# Substitutions in a minibinder against a Rieske domain-containing protein

The target is a Rieske domain-containing protein from Marinifilaceae.

Target sequence: MEVIKLNRSIFQRILGKPATELPENNDFWSFTDSKITIKLSEANGLSKPDGAVRLEGKGLPNRIILVHGKKDQYQAYDNKCTHMGRRVDPVPGTETVQCCSVNCATFNQKGEVIDGPTKKPLKTHPVTLENDKLIITLN

Starting binder, the first template: SIERKRREFEGQLEDQEEALREGQFAPGSAAAKFLRKLIKKYKDLLEILASMKAAKKKYGQPITPKKMREYEAILKQYMLRLLALQEAEAQ

Backbone model:
Amino acid sequence: MEVIKLNRSIFQRILGKPATELPENNDFWSFTDSKITIKLSEANGLSKPDGAVRLEGKGLPNRIILVHGKKDQYQAYDNKCTHMGRRVDPVPGTETVQCCSVNCATFNQKGEVIDGPTKKPLKTHPVTLENDKLIITLN
Amino acid sequence: SIERKRREFEGQLEDQEEALREGQFAPGSAAAKFLRKLIKKYKDLLEILASMKAAKKKYGQPITPKKMREYEAILKQYMLRLLALQEAEAQ
């Protein structure tokens, strides 16, 4: 089966430029005791399905990407492709994330490889919703 | 047009500088060193385009389409070399 690939220029893919931009600020989330807490009302990048936010810094052990999936479910992944460590981006309408590099390694919601050169799954992290907060528990 | 091409090159230069800042290339690697050479090529081209723009405004002629195609071909060769260096380092 062929996967849908994000339409990106070859220059962007060679440079490893992700389609998901950094948020304007990081005030909407915090990290302590292996848990990331997100204030949903302040996370503008997550307001629509297929939206995503990059979470980086603040003592995180790894880069994280958080995706607004179908039916207001949210998925959190290590934002580090298992092939060469480049960032991944959600592919709208597919419930997949795809490496921003030329290899286009693609992973499903469980982090399983569905296309590309790597055979190692992408690590996922449990996400729970409590009122207006998302809690990501890092494994 | 020259102006549209200039804006395109400016965007590509910004993407290259961002790639270095965000650690997309290992410090000191052959790929990182080559990316810095590519950045310099982009900066040199942008200076040439700014000078030609100034000259055109006063008395000059624009850079020819043939010359632009030649420059773009050189930049593309550099970008493909960068890809090859990254793939070699991934092995």
């Amino acid at each position: 089966m062929e996967v849908i690939k994000l339409n990106r220029s070859i220059f962007q893919r060679i440079l490893g430029k992700p389609a998901t931009e950094l948020p304007e600020n990081n005030d909407f989330w915090s990290f302590t005791d292996s848990k990331i807490t997100i204030k949903l009302s302040e996370a503008n990048g997550l307001s629509k399905p297929d939206g995503a936010v990059r979470l980086e810094g603040k003592g995180l052990p790894n880069r994280i990407i958080l995706v607004h999936g179908k039916k207001d479910q949210y998925q959190a992944y290590d934002n580090k492709c298992t092939h060469m460590g480049r960032r991944v981006d959600p592919v709208p309408g597919t419930e997949t994330v795809q490496c921003c590099s030329v290899n286009c390694a693609t992973f499903n919601q469980k982090g399983e490889v569905i296309d590309g050169p790597t055979k190692k799954p992408l690590k996922t992290h449990p996400v729970t919703l409590e009122n207006d907060k998302l809690i990501i528990t890092l494994n | 047009s020259i102006e549209r091409k200039r804006r395109e090159f400016e965007g590509q230069l910004e993407d290259q500088e961002e790639a270095l800042r965000e650690g997309q290339f290992a410090p000191g690697s052959a790929a990182a060193k080559f990316l810095r050479k590519l950045i310099k090529k982009y900066k040199d081209l942008l200076e040439i385009l700014a000078s030609m723009k100034a000259a055109k405004k006063k008395y000059g002629q624009p850079i020819t389409p043939k010359k632009m195609r030649e420059y773009e071909a050189i930049l593309k060769q550099y970008m493909l070399r960068l890809l090859a260096l990254q793939e070699a380092e991934a092995q």

The structures and binding effects described here, however plausible, are computed predictions rather than measurements.

## Step 1

What does Q24W/Q86E do to affinity for the target? It sharply lowers predicted affinity. In the template, loop residue Q24 hydrogen-bonds to the backbone of target G16, while Q86 on helix 4 grazes target I14, M84 and R86. The variant cannot be placed reliably on the target, and this step cannot separate the effects of its substitutions.

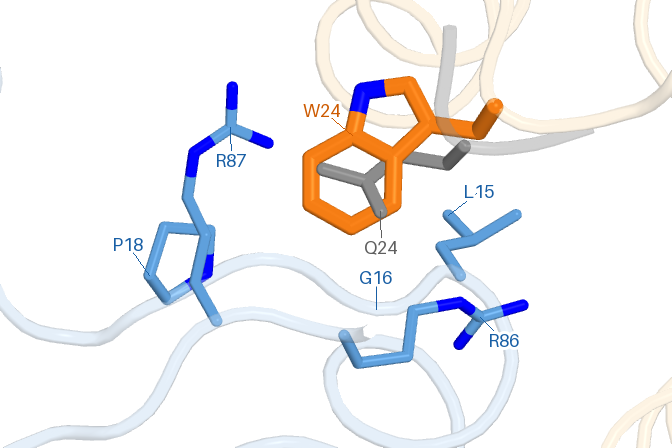
Q24W overlaid on the earlier pose, with the old side chain gray, the new one orange, and target L15, G16, P18, R86 and R87 blue. These views use one predicted model apiece and draw its polar contacts as dashes; some don't hold up in repeat predictions, and the text doesn't count them.

## Step 2

How would you characterise the effect of Q24W/F25K on binding? It is very unfavourable: predicted binding suffers badly. The template's loop holds target G16 through Q24 and target L15 through F25. With both replaced, no dependable binding position emerges. Charged lysine is probably a poor partner for leucine, though Q24W may also contribute.

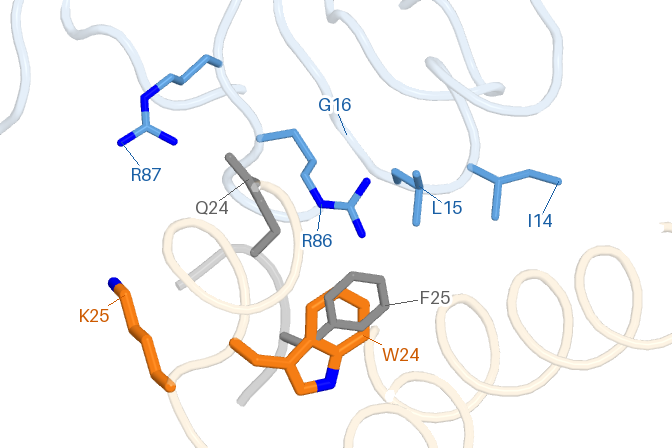
Q24W/F25K overlaid on the earlier pose, with target I14, L15, G16, R86 and R87.

## Step 3

Does the binder bind better with Q24W alone? No, it is predicted to bind far worse. Tryptophan replaces the amide that hydrogen-bonds to target G16 with a bulky ring, and the binder's placement becomes uncertain. In this template, Q24W is enough to cause a large loss.

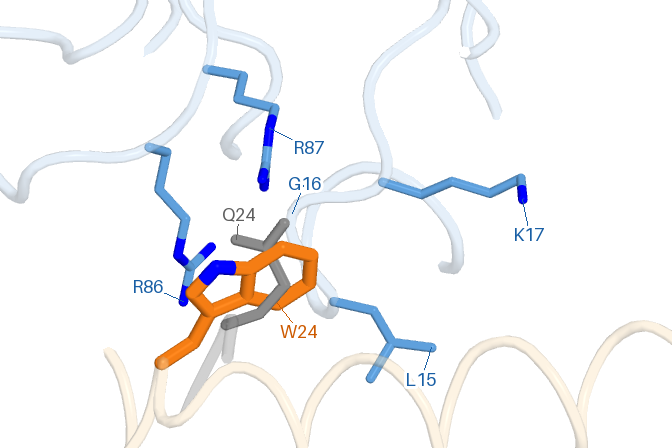
Q24W with target L15, G16, K17, R86 and R87.

## Step 4

Judge the Q16M/F25K/Q86E variant: does binding drop? Yes, modelled binding drops steeply. Binder Q16, on helix 1, and F25 both rest against target L15 in the template, while Q86 makes only glancing contact nearby. The variant gives no trustworthy complex, and no single substitution can be blamed from this result.

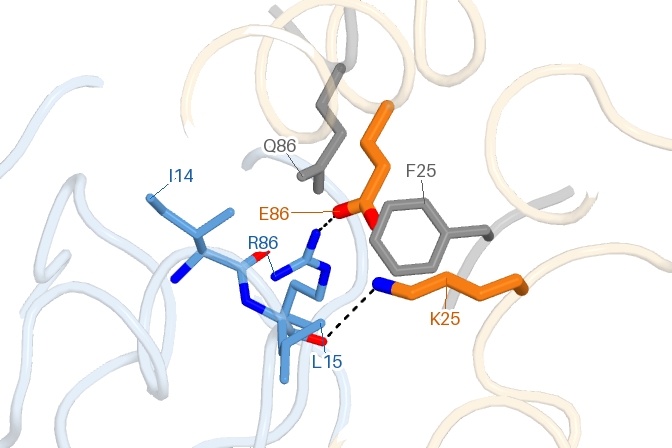
F25K and Q86E with target I14, L15 and R86.

## Step 5

Should the Q86E variant be considered a downgrade from the template? Yes, it is a large predicted downgrade. Binder Q86 lies beside target I14, M84 and R86, so glutamate might seem a natural partner for the arginine. Yet the variant has no well-defined bound arrangement, leaving no new contacts to explain the loss.

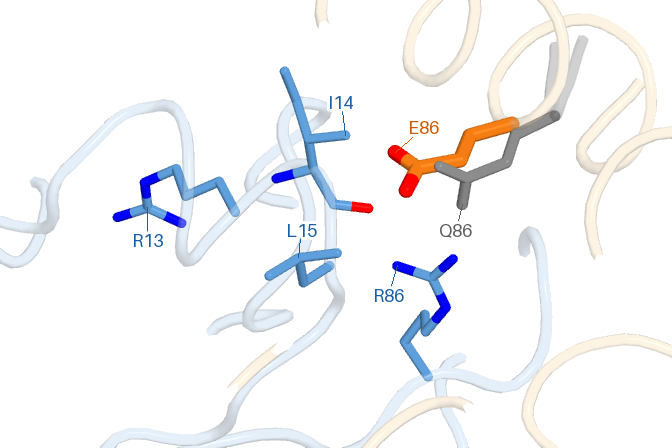
Q86E overlaid on the earlier pose, with target R13, I14, L15 and R86.

## Step 6

Is L35Y/L83I an upgrade? No, it is computed to be a major downgrade. In the template, L35 on helix 2 brushes target L15, and L83 sits against target I14 and V102. The variant's placement is unreliable. Tyrosine's bulk or isoleucine's branching near the backbone could disturb the fit, but neither is tested alone.

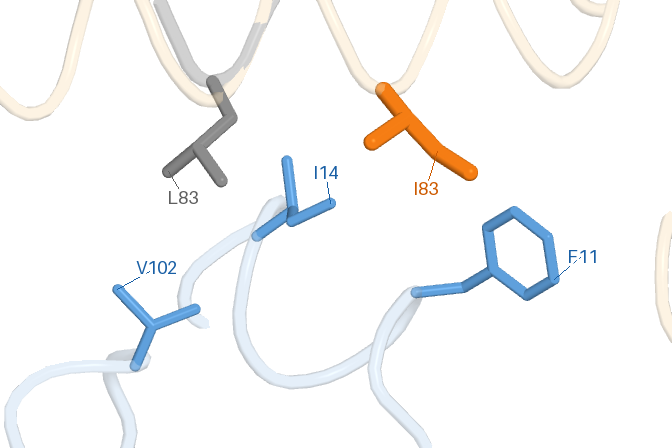
L83I overlaid on the earlier pose, with target F11, I14 and V102.

## Step 7

What does Q24W/M79A/Q86E do to affinity? It lowers predicted affinity. Binder W24 exchanges glutamine's hydrogen bond to target G16 for contact along target L15, G16, K17 and P18, plus a backbone hydrogen bond to target R86. Binder E86 meets target M84 and forms a salt bridge with target R86.

However, A79 on helix 4 keeps target F11 and I14 without reaching L15 as methionine does, and binder L82 loses target I14. The lost nonpolar contact may outweigh the gains. The starting design remains the template.

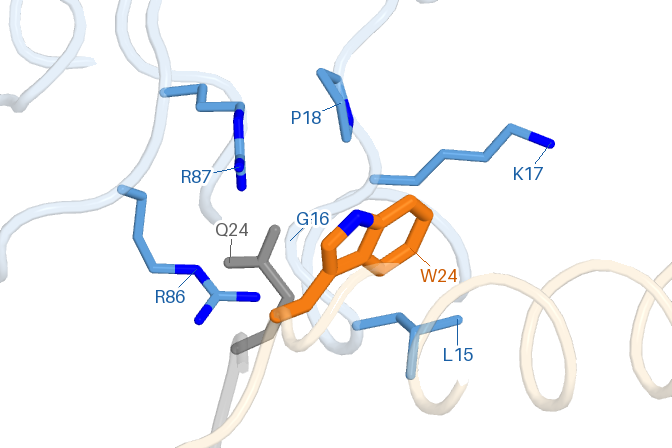
Q24W with target L15, G16, K17, P18, R86 and R87.

## Step 8

How would you characterise the effect of Q16M/Q86I? It is favourable: predicted binding improves. Binder M16 keeps glutamine's contact with target L15, while I86 settles against target I14 and M84, which Q86 only skims. Elsewhere, binder E22 gains a backbone hydrogen bond to target R87, and binder Q24 gains packing against target G16 and a hydrogen bond to R87.

Nonpolar side chains plausibly suit this greasy surface better than glutamines do, though the credit cannot be divided. Both substitutions are carried into the new template.

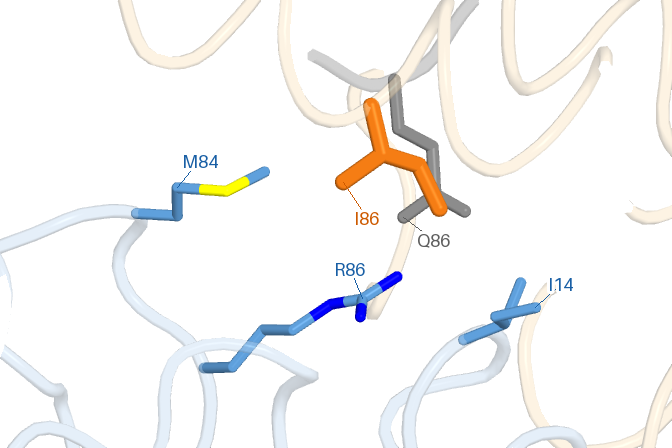
Q86I with target I14, M84 and R86.

## Step 9

Does the binder bind better with M16I/Q24W/I86W? Yes, it is predicted to bind better. Binder I16 reaches target F11 as well as L15, and binder D15 also picks up F11. W24 gives up hydrogen bonds to target G16 and R87, keeps the backbone bond to R86, and lies along L15, K17 and P18. Binder W86 retains target M84 and trades I14 for R86, while binder E22 loses its backbone bond to target R87.

Broader packing may repay the lost hydrogen bonds. Q24W, harmful alone in the starting design, appears to depend on the residues that accompany it. This variant becomes the template.

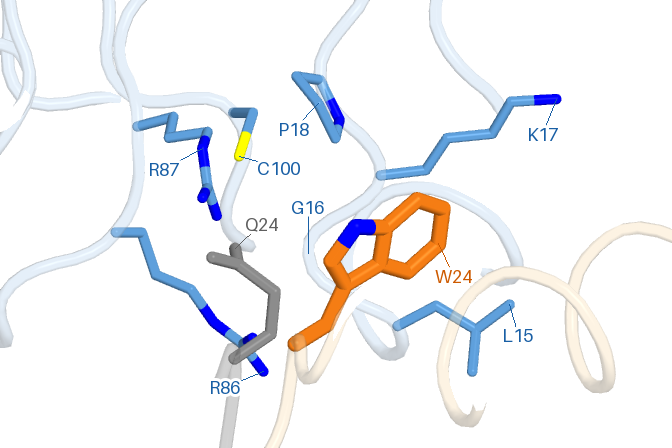
Q24W with target L15, G16, K17, P18, R86, R87 and C100.

## Step 10

Judge the F25K variant: does binding drop? Yes, predicted binding falls a long way. Binder F25 leans on target L15, whereas K25 finds no lasting contact with the target. With the substitution now isolated, the likely reason is that a flexible, charged chain cannot cover leucine as the aromatic ring does.

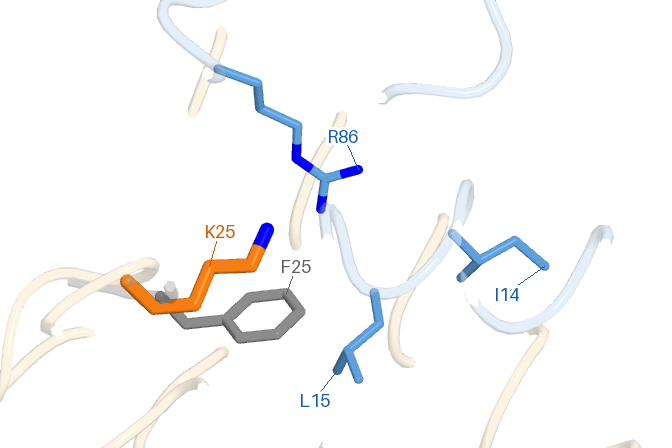
F25K with target I14, L15 and R86.

## Step 11

Should F25I/M79V be considered a downgrade from the template? Yes, a severe one in the prediction. Binder I25 still meets target L15, but V79 retains only target F11, losing methionine's reach to I14 and L15. Binder L35 gains target L15, while binder D15 loses target F11 and W86 loses target M84. Both replacements are hydrophobic, which suggests that length and shape matter too.

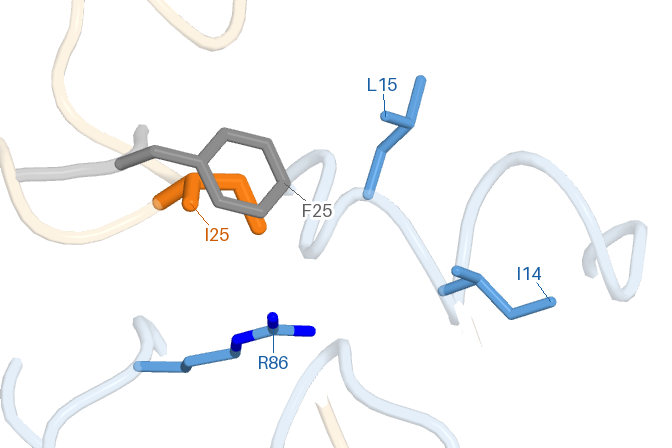
F25I with target I14, L15 and R86.

## Step 12

Is M79A an upgrade? No, it is a large predicted downgrade. Binder M79 spans target F11, I14 and L15, and with alanine there the binder has no convincing placement. A methyl group is probably too short to fill this hydrophobic patch, consistent with the contacts lost in steps 7 and 11.

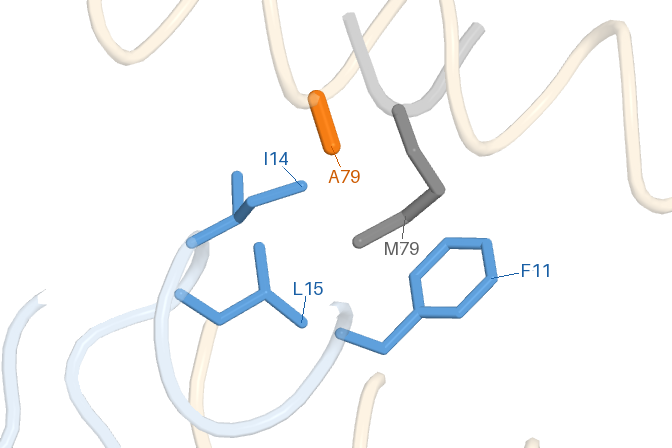
M79A with target F11, I14 and L15.

## Step 13

What does I16L/E22R/F25L do to affinity? It greatly lowers computed affinity. In the template, I16 touches target F11 and L15, F25 touches target L15, and E22 just reaches target L22. The variant's binding geometry is unresolved. Arginine might be repelled by target R54 and R87, the salt-bridge partners of E22 in the starting design, but either new leucine could also be responsible.

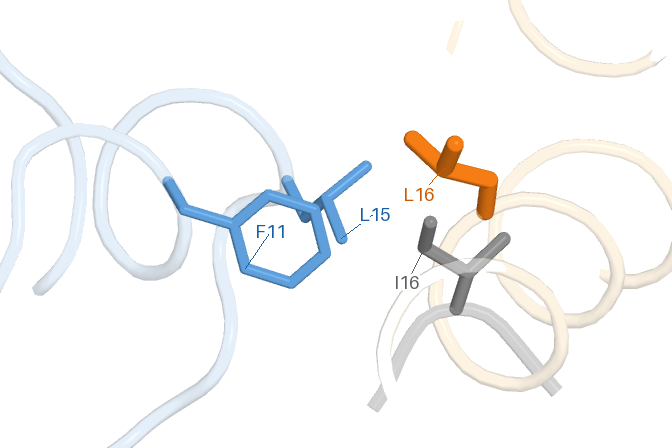
I16L with target F11 and L15.

## Step 14

How would you characterise the effect of F25L/E87D? It is strongly unfavourable: modelled binding suffers greatly. Where F25 sits firmly against target L15, binder L25 only grazes target L15 and R86. On helix 4, D87 loses the faint contact E87 has with target M84, and binder D15 parts from target F11. Losing the ring may again be costly, although its effect is not isolated.

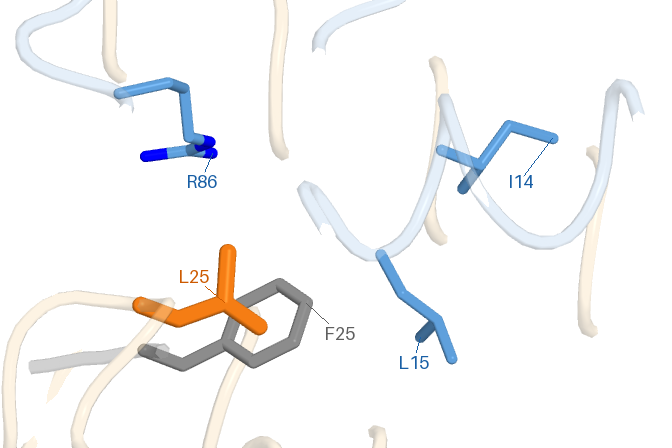
F25L with target I14, L15 and R86.

## Step 15

Does the binder bind better with E87Y? Yes, better binding is predicted. Binder E87 scarcely reaches target M84, whereas Y87 lies against target M84 and V102 and hydrogen-bonds to N103. Tyrosine seems to suit this mixed surface, offering a ring to the nonpolar side chains and a hydroxyl for the asparagine. E87Y joins the template.

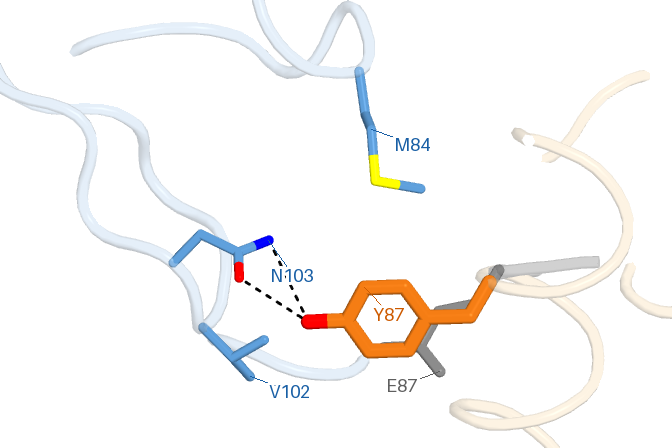
E87Y with target M84, V102 and N103.

## Step 16

Judge the I16M/W86E variant: does binding drop? Yes, predicted binding drops heavily, so the template is kept. Binder M16 preserves isoleucine's contacts with target F11 and L15, though binder D15 loses F11. Binder E86 still touches target M84, but replaces tryptophan's packing against target R86 with a salt bridge. That pairing may not repay the cost of drawing a charge out of water. This reading fits step 5, although I16M may share the blame.

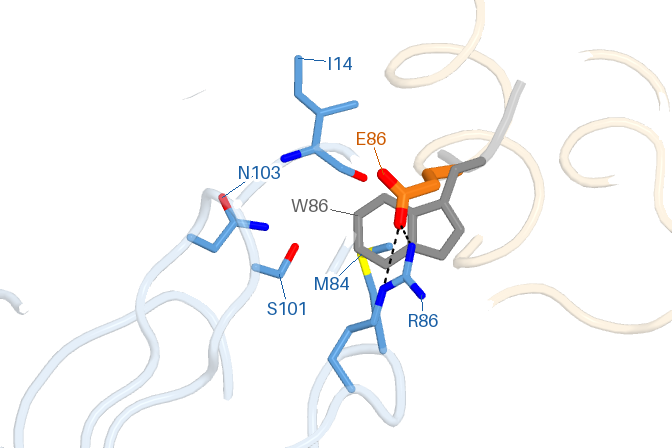
W86E with target I14, M84, R86, S101 and N103.

## What this target wants from a binder

The best design comes from step 15 and carries Q16I/Q24W/Q86W/E87Y relative to the start. It is predicted to bind far better than the starting binder, with a confidently modelled interface.

Final sequence: SIERKRREFEGQLEDIEEALREGWFAPGSAAAKFLRKLIKKYKDLLEILASMKAAKKKYGQPITPKKMREYEAILKQYMLRLLALWYAEAQ

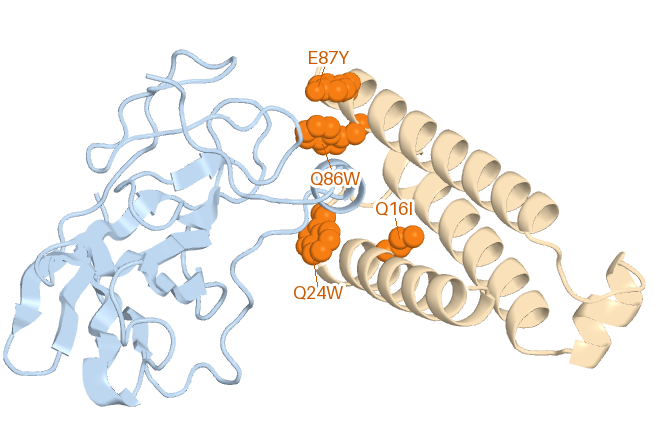
The final complex, with the target pale blue, the binder pale orange and the Q16I/Q24W/Q86W/E87Y side chains as orange spheres.

The predictions favor hydrophobic cover for target F11, I14 and L15: a long methionine at binder position 79, phenylalanine at 25 and a nonpolar residue such as isoleucine at 16, with binder L83 linking target I14 and V102. Around target M84, they favor tryptophan or isoleucine at binder position 86 and tyrosine at 87, which also reaches target V102 and N103.

The best design also keeps acidic binder residues D15 and E22 paired with target K17 and R54, respectively. Tryptophan at binder position 24 can cover target L15 through P18, but it features in an improvement only alongside nonpolar residues at 16 and 86.

The predictions argue against shortening binder M79, replacing the ring of F25, or placing glutamate at 86, even where it can form a salt bridge. E22R, I16L, L35Y, L83I and E87D appear only in losing combinations, so their individual effects remain uncertain.